The target was a plasmid stabilization system protein.

Target sequence: MTGYDFHPEARFDLDEIWEFIRADNLDAADRMIAEILSRIRALVPFPGQGHRRPDLTSRPLRFILVREYLIAYAPDEKPLWVVAVMHGRRSPRVMAAILRSREGRA

Starting nanobody, numbered sequentially along the chain: QLQLVESGGGLVQAGGSMRLSCAASGFAEIVTMGWHRQAPGKQRELVAKIVLWMEYYDDSVKGRFTISRDNTKNTVYLQMNSLKVEDTAVYYCAALVIGGNRIPDYWGQGTQVTVSS

Predicted complex (target, then binder):
């Protein structure tokens, strides 16, 4: 029982990150996933820790950066709801489109 | 403090099957669990692991070994089929966990698997 959970598409985000890194280094892939999860776990007791991004969404989401990955989450959901894990170099327009596509619990 | 306890090893004839278990006890958020093996005079090598919901297998065991997880017991299993003499090794359970600002590894004591011809 971790106090957080993932949108199904955010699970695929993690799959893609892991697969991309492990082509070069399996241990680095594992540790990137672990680092992302560690930062998300730290949000559970303090969900207001992230920042709002009104340029990306009008939804009540907050954002944290873990290395080059931007993590979008809903701080008021129980369990804490992770909506997306996106590469931070994506354009705001692309990131906004991703977030719009994930408005429900699918 | 996390502890990993392997069980299920022993002697088996080539072509046979064996199932290893690794039970994790203690409070930890486990990111990966899996199996490494070390034959005499060789370096320890990865056999199989589960990362969240993703499975990974070394090429030498694909199609013969299956890793599985029982989240209710915090236990991982390695089903080993079509065993070969070269599978003889000490098999170690390993886990990567989240602990504060660290991501430490934990290892079991190992269990011997011996495959006779």

All structures and binding effects described here were computed, not measured.

The first step combined three binder mutations: V to F at position 51, I to W at position 98 and G to W at position 100. V51, in CDR2, had rested against target W18. In CDR3, I98 had covered target L37 and S38, and G100 had grazed S38. The bottom line was far poorer predicted binding. The model could not place the variant reliably, so no contacts explained the result. Three larger side chains may have crowded the interface, but none could be blamed alone.

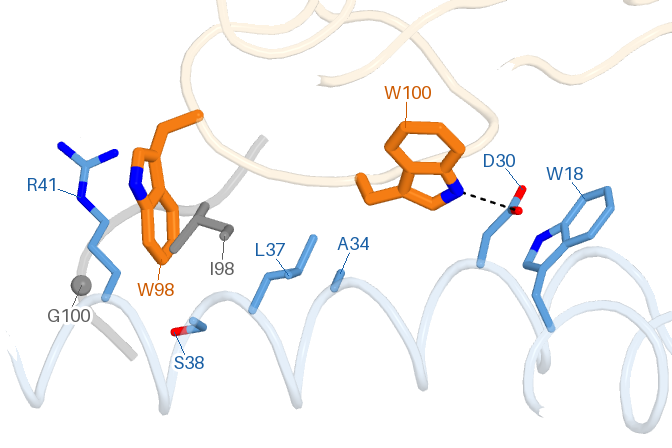
I to W at position 98 and G to W at position 100 near target L37, S38 and R41, with old side chains gray, new ones orange and target residues blue. These views use one predicted model apiece and draw its polar contacts as dashes; only those that persist from model to model count as bonds in the text.

The second step returned to the starting design and changed V to Y at position 31, in CDR1, where valine had touched target A34 and L37. Predicted affinity came out behind. Tyrosine kept those partners and added target D30 and I33, but binder E29 lost its hydrogen bond to target Y4, and binder T32 left D30. The ring probably displaced its neighbors.

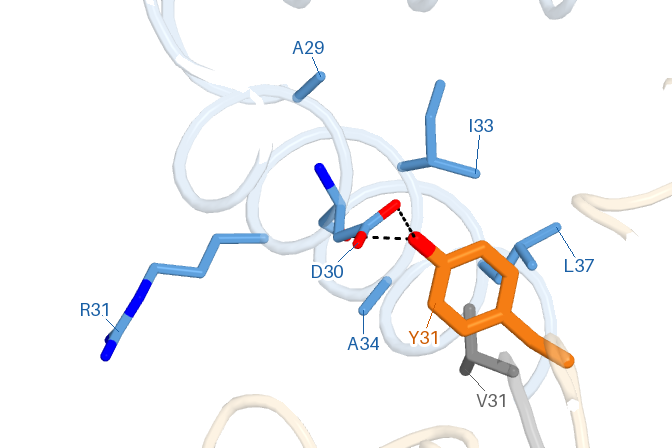
V to Y at position 31, with target D30, I33, A34 and L37.

The third step changed L to Y at position 52, a CDR2 residue that had lain against target I33 and L37. Modelled binding deteriorated relative to the starting design. Tyrosine retained only L37, suggesting that a flat ring fitted this aliphatic patch of helix less well than branched leucine.

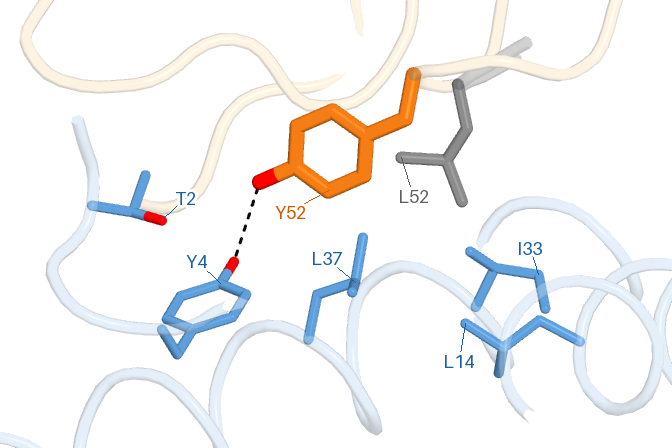
L to Y at position 52, with target L14, I33 and L37.

The fourth step changed W to F at position 53, in CDR2. Tryptophan had contacted target R11 and L14 and hydrogen-bonded to D15. The upshot was poorer predicted binding. Phenylalanine touched target F6 and R11 but gave up L14 and, having no ring NH, the hydrogen bond. Those losses probably mattered, although the salt bridge from binder D105 to target R31 also disappeared.

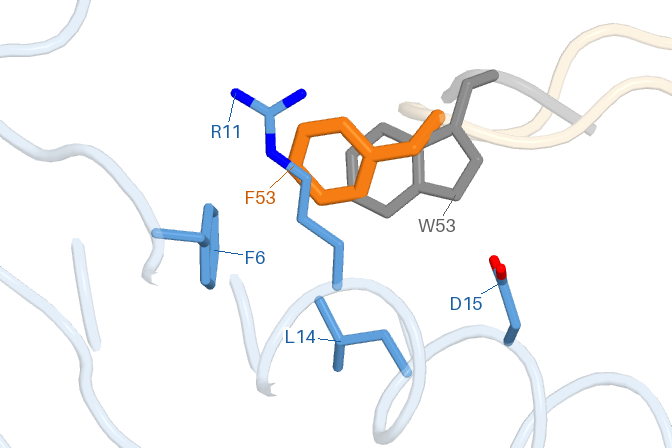
W to F at position 53, with target F6, R11, L14 and D15.

The fifth step changed L to S at position 52, replacing the leucine that met target I33 and L37. Set against the starting design, computed affinity fell behind. Serine scarcely reached either residue, and was probably too short and polar to cover them.

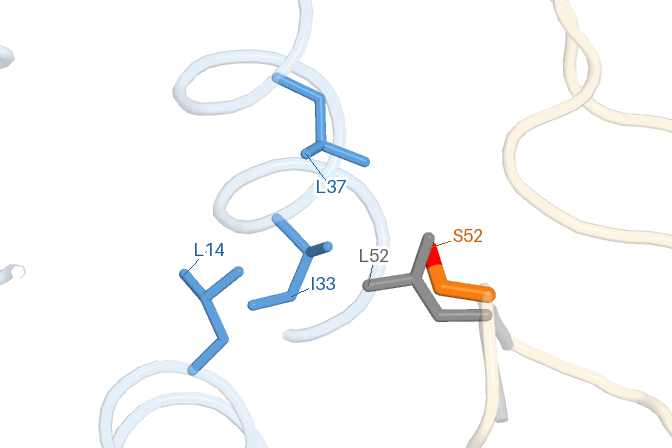
L to S at position 52, with target L14, I33 and L37.

The sixth step changed E to I at position 55, a CDR2 site with no lasting contact with the target. Predicted binding improved, and this variant became the working design. Isoleucine made no lasting contact either. Elsewhere, binder I98 gained a backbone hydrogen bond to target R41, while binder D105 lost its salt bridge to target R31. The benefit was presumably indirect, perhaps from removing a negative charge near a partly acidic surface.

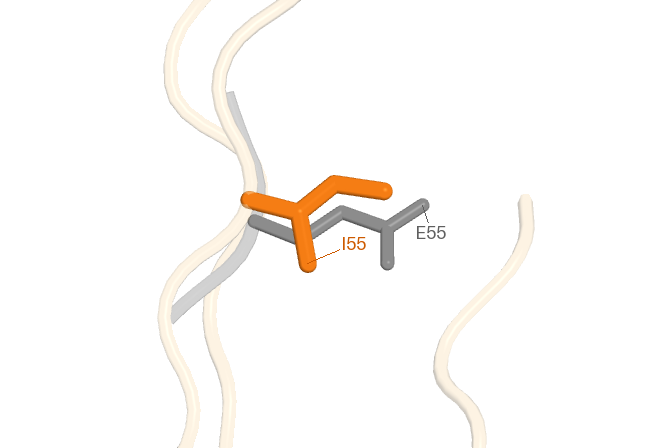
E to I at position 55, with no target residue close enough to be drawn.

The seventh step tried L to Y at position 52 on this new background, where leucine still touched target I33 and L37. The result was far poorer predicted binding. Tyrosine held only L37, binder V31 lost that same residue, and binder I98 lost its backbone bond to target R41. A local misfit seemed to have spread to other loops.

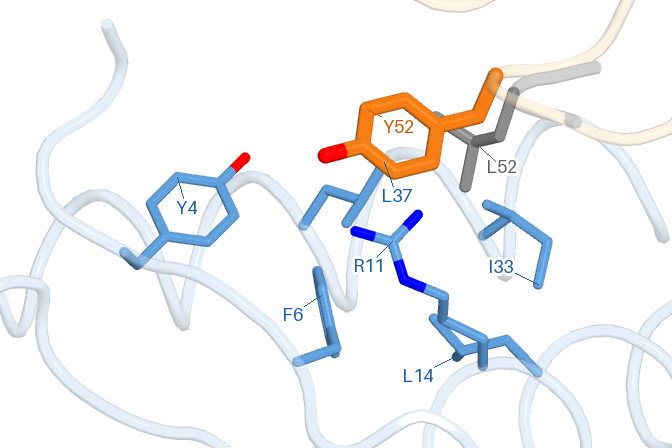
L to Y at position 52, with target F6, L14, I33 and L37.

The eighth step changed T to V at position 32, in CDR1, where threonine had leaned on target D30. Predicted affinity came out ahead, and the mutation joined I55 in the working design. Valine kept the contact, binder K49 reached target L26, and binder D105 regained its salt bridge to target R31. Exchanging a hydroxyl for a methyl preserved the branched shape and may have helped nearby side chains settle.

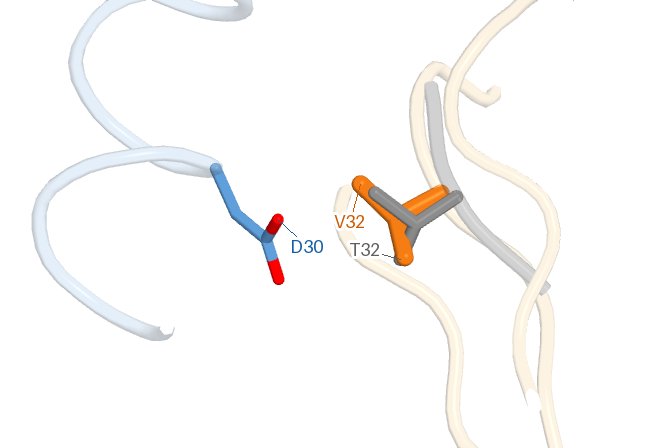
T to V at position 32, with target D30.

The ninth step revisited W to F at position 53, where tryptophan still met target R11 and L14 and bonded to D15. Modelled binding weakened against the working design. Phenylalanine again touched just target F6 and R11. This time nothing was lost elsewhere, strengthening the inference that tryptophan's size and hydrogen bond donor suited this site.

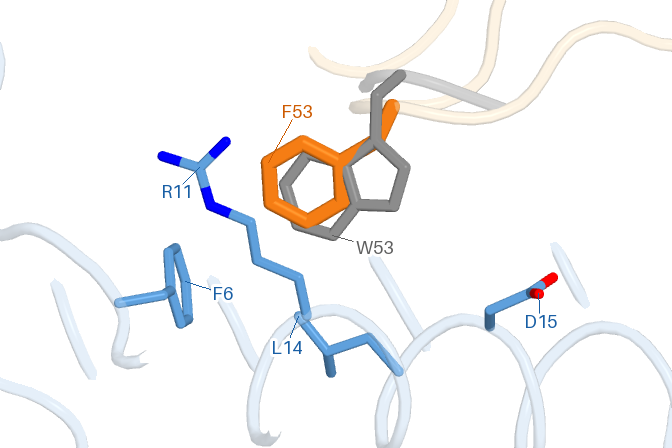
W to F at position 53, beside target F6, R11, L14 and D15.

The tenth step put L to Y at position 52 into the working design, whose leucine lay on target I33 and L37. The prediction was far poorer binding. Tyrosine kept L37 and reached target F6, but an aromatic partner apparently did not make up for leaving I33.

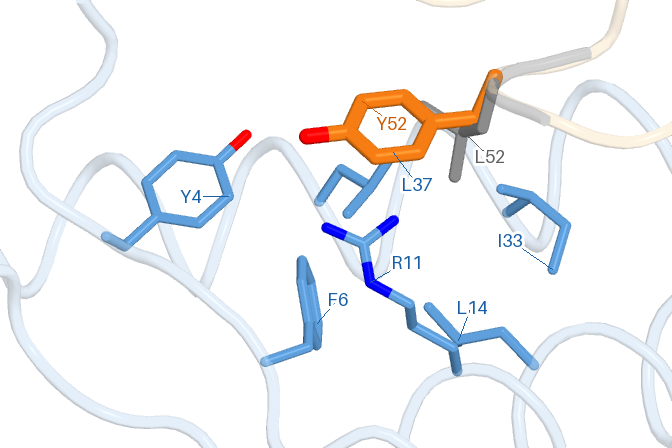
L to Y at position 52, beside target Y4, F6, I33 and L37.

The eleventh step changed L to I at position 96, in CDR3, where leucine had contacted target D30 and R31. Computed affinity came out about even, and the working design kept leucine. Isoleucine only brushed target D30, R31 and A34, which suggested that close packing here contributed little.

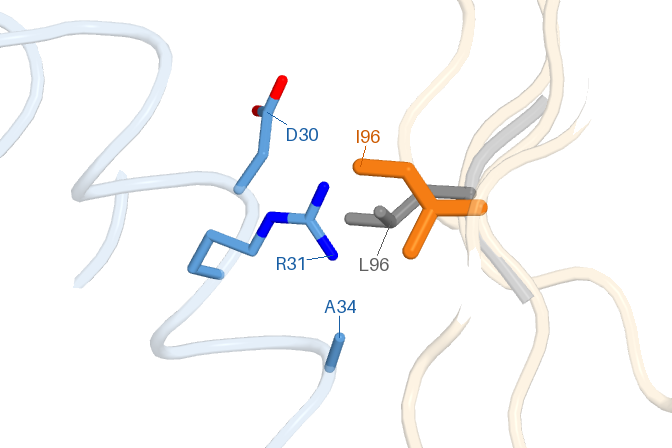
L to I at position 96, with target D30, R31 and A34.

The twelfth step combined V to W at position 31, V to I at position 51 and I to F at position 103. V31 had touched target A34 and L37, and V51 target W18 and I33. I103, in CDR3, had met target A34 and E35 and made a backbone hydrogen bond to R31. Predicted binding deteriorated sharply. W31 now touched target S38, I51 kept only I33, and F103 skimmed target D27 and D30. Binder R102 gained a salt bridge to D27, but binder E29, V32 and L52 all lost interactions. Added bulk probably shifted the nanobody, though no single mutation was isolated.

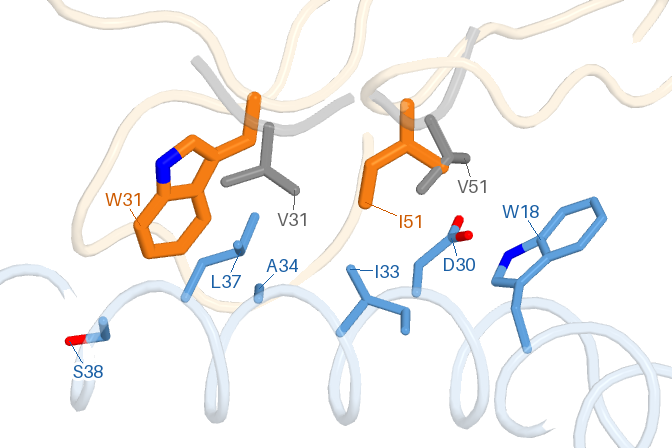
V to W at position 31 and V to I at position 51, with target W18, I33, A34, L37 and S38.

The thirteenth step changed I to H at position 98, where isoleucine had spanned target A34, L37, S38 and R41. The bottom line was much weaker predicted binding. Histidine found no stable partner, and binder I103 lost its backbone bond to target R31 and its contact with A34. A polar ring seemed unable to hold CDR3 against this stretch of helix.

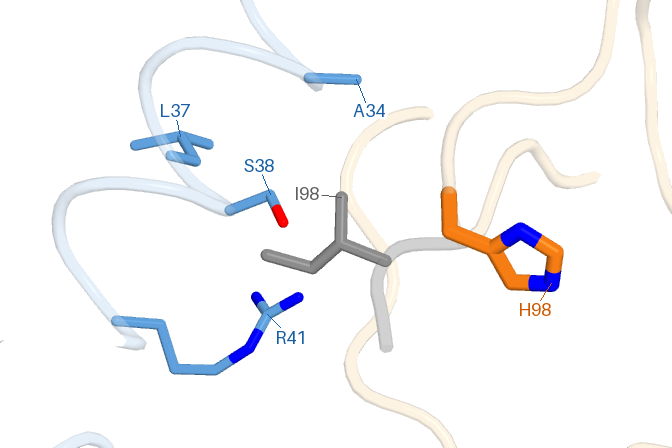
I to H at position 98, with target A34, L37, S38 and R41.

The fourteenth step combined A to G at position 28, I to P at position 30 and L to I at position 96. Neither CDR1 residue had touched the target consistently, while L96 had met target D30 and R31. Predicted affinity came out ahead, and all three entered the working design. G28 and P30 likewise lacked regular contacts, I96 kept R31, and binder I103 added target S38. Since the mutation at 96 had been neutral alone, the CDR1 pair probably contributed, perhaps by reshaping the loop: glycine frees a backbone, whereas proline restricts it.

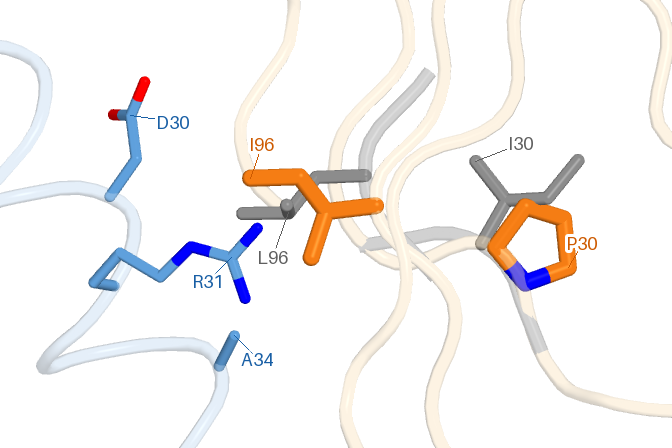
L to I at position 96 and I to P at position 30, with target D30, R31 and A34.

The fifteenth step tested L to Y at position 52 alongside these changes, with leucine still contacting target I33 and L37. Modelled binding declined relative to the working design. Tyrosine again traded I33 for target F6, and a new contact between binder V51 and target D30 apparently did not compensate.

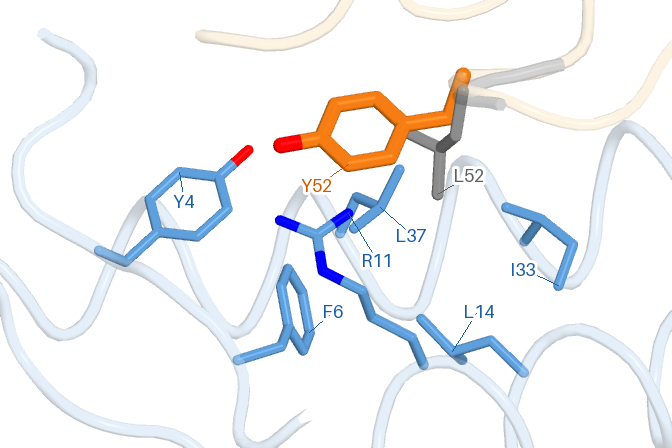
L to Y at position 52, among target F6, R11, I33 and L37.

The sixteenth step combined E to D at position 29, I to T at position 98 and G to E at position 99. E29, in CDR1, had touched target T2, hydrogen-bonded to Y4 and formed a salt bridge with R41. I98 had covered target A34, L37, S38 and R41, and G99 had grazed R41. The outcome was poorer predicted binding, so the working design stood. D29 kept the salt bridge but lost T2 and Y4, T98 hydrogen-bonded to R41 but left L37, and E99 had no consistent partner. Binder G100 gained a backbone bond to target S38. The new polar bonds probably did not repay the lost reach and hydrophobic cover, though the mutations were not tested separately.

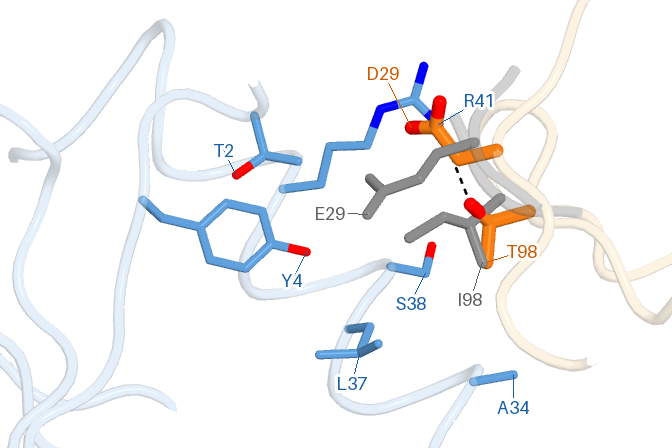
I to T at position 98 and E to D at position 29, with target T2, Y4, L37 and R41.

The best design came from the fourteenth step and was predicted to bind far better than the start, with a confidently modelled interface. It carried A to G at position 28, I to P at position 30, T to V at position 32, E to I at position 55 and L to I at position 96.

Final sequence: QLQLVESGGGLVQAGGSMRLSCAASGFGEPVVMGWHRQAPGKQRELVAKIVLWMIYYDDSVKGRFTISRDNTKNTVYLQMNSLKVEDTAVYYCAAIVIGGNRIPDYWGQGTQVTVSS

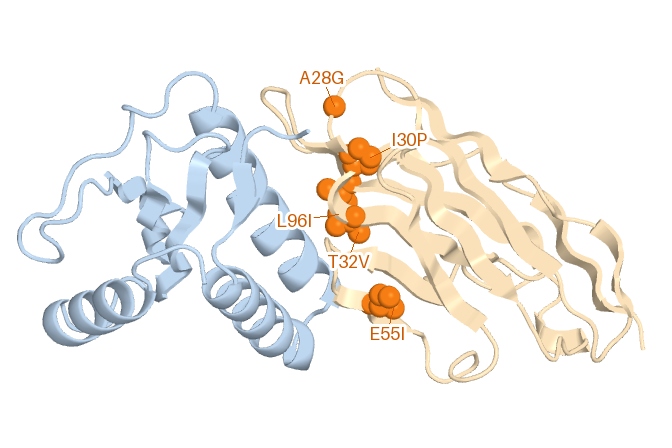
The whole final complex, with the target pale blue, the binder pale orange and side chains that differ from the start as orange spheres.

Overall, the predictions favored branched aliphatic side chains at binder V31, L52 and I98, against the target helix around I33, A34 and L37. They preferred tryptophan to phenylalanine at binder position 53, where it could both cover target L14 and bond to D15. Binder V51, M54 and Y56 gave target W18 hydrophobic partners, and binder I103 lay along target A34, E35 and S38. Complementary charges completed the interface, although none was mutated alone: binder E29 with target R41, binder K49 with target D27 and D30, and binder D105 with target R31.

The predicted gains left this core intact and adjusted its surroundings, with valine at binder position 32, isoleucine at 55, and the grouped changes at 28, 30 and 96. The predictions argued against large rings at 31, tyrosine or serine at 52, histidine at 98, and enlarging several contact residues at once.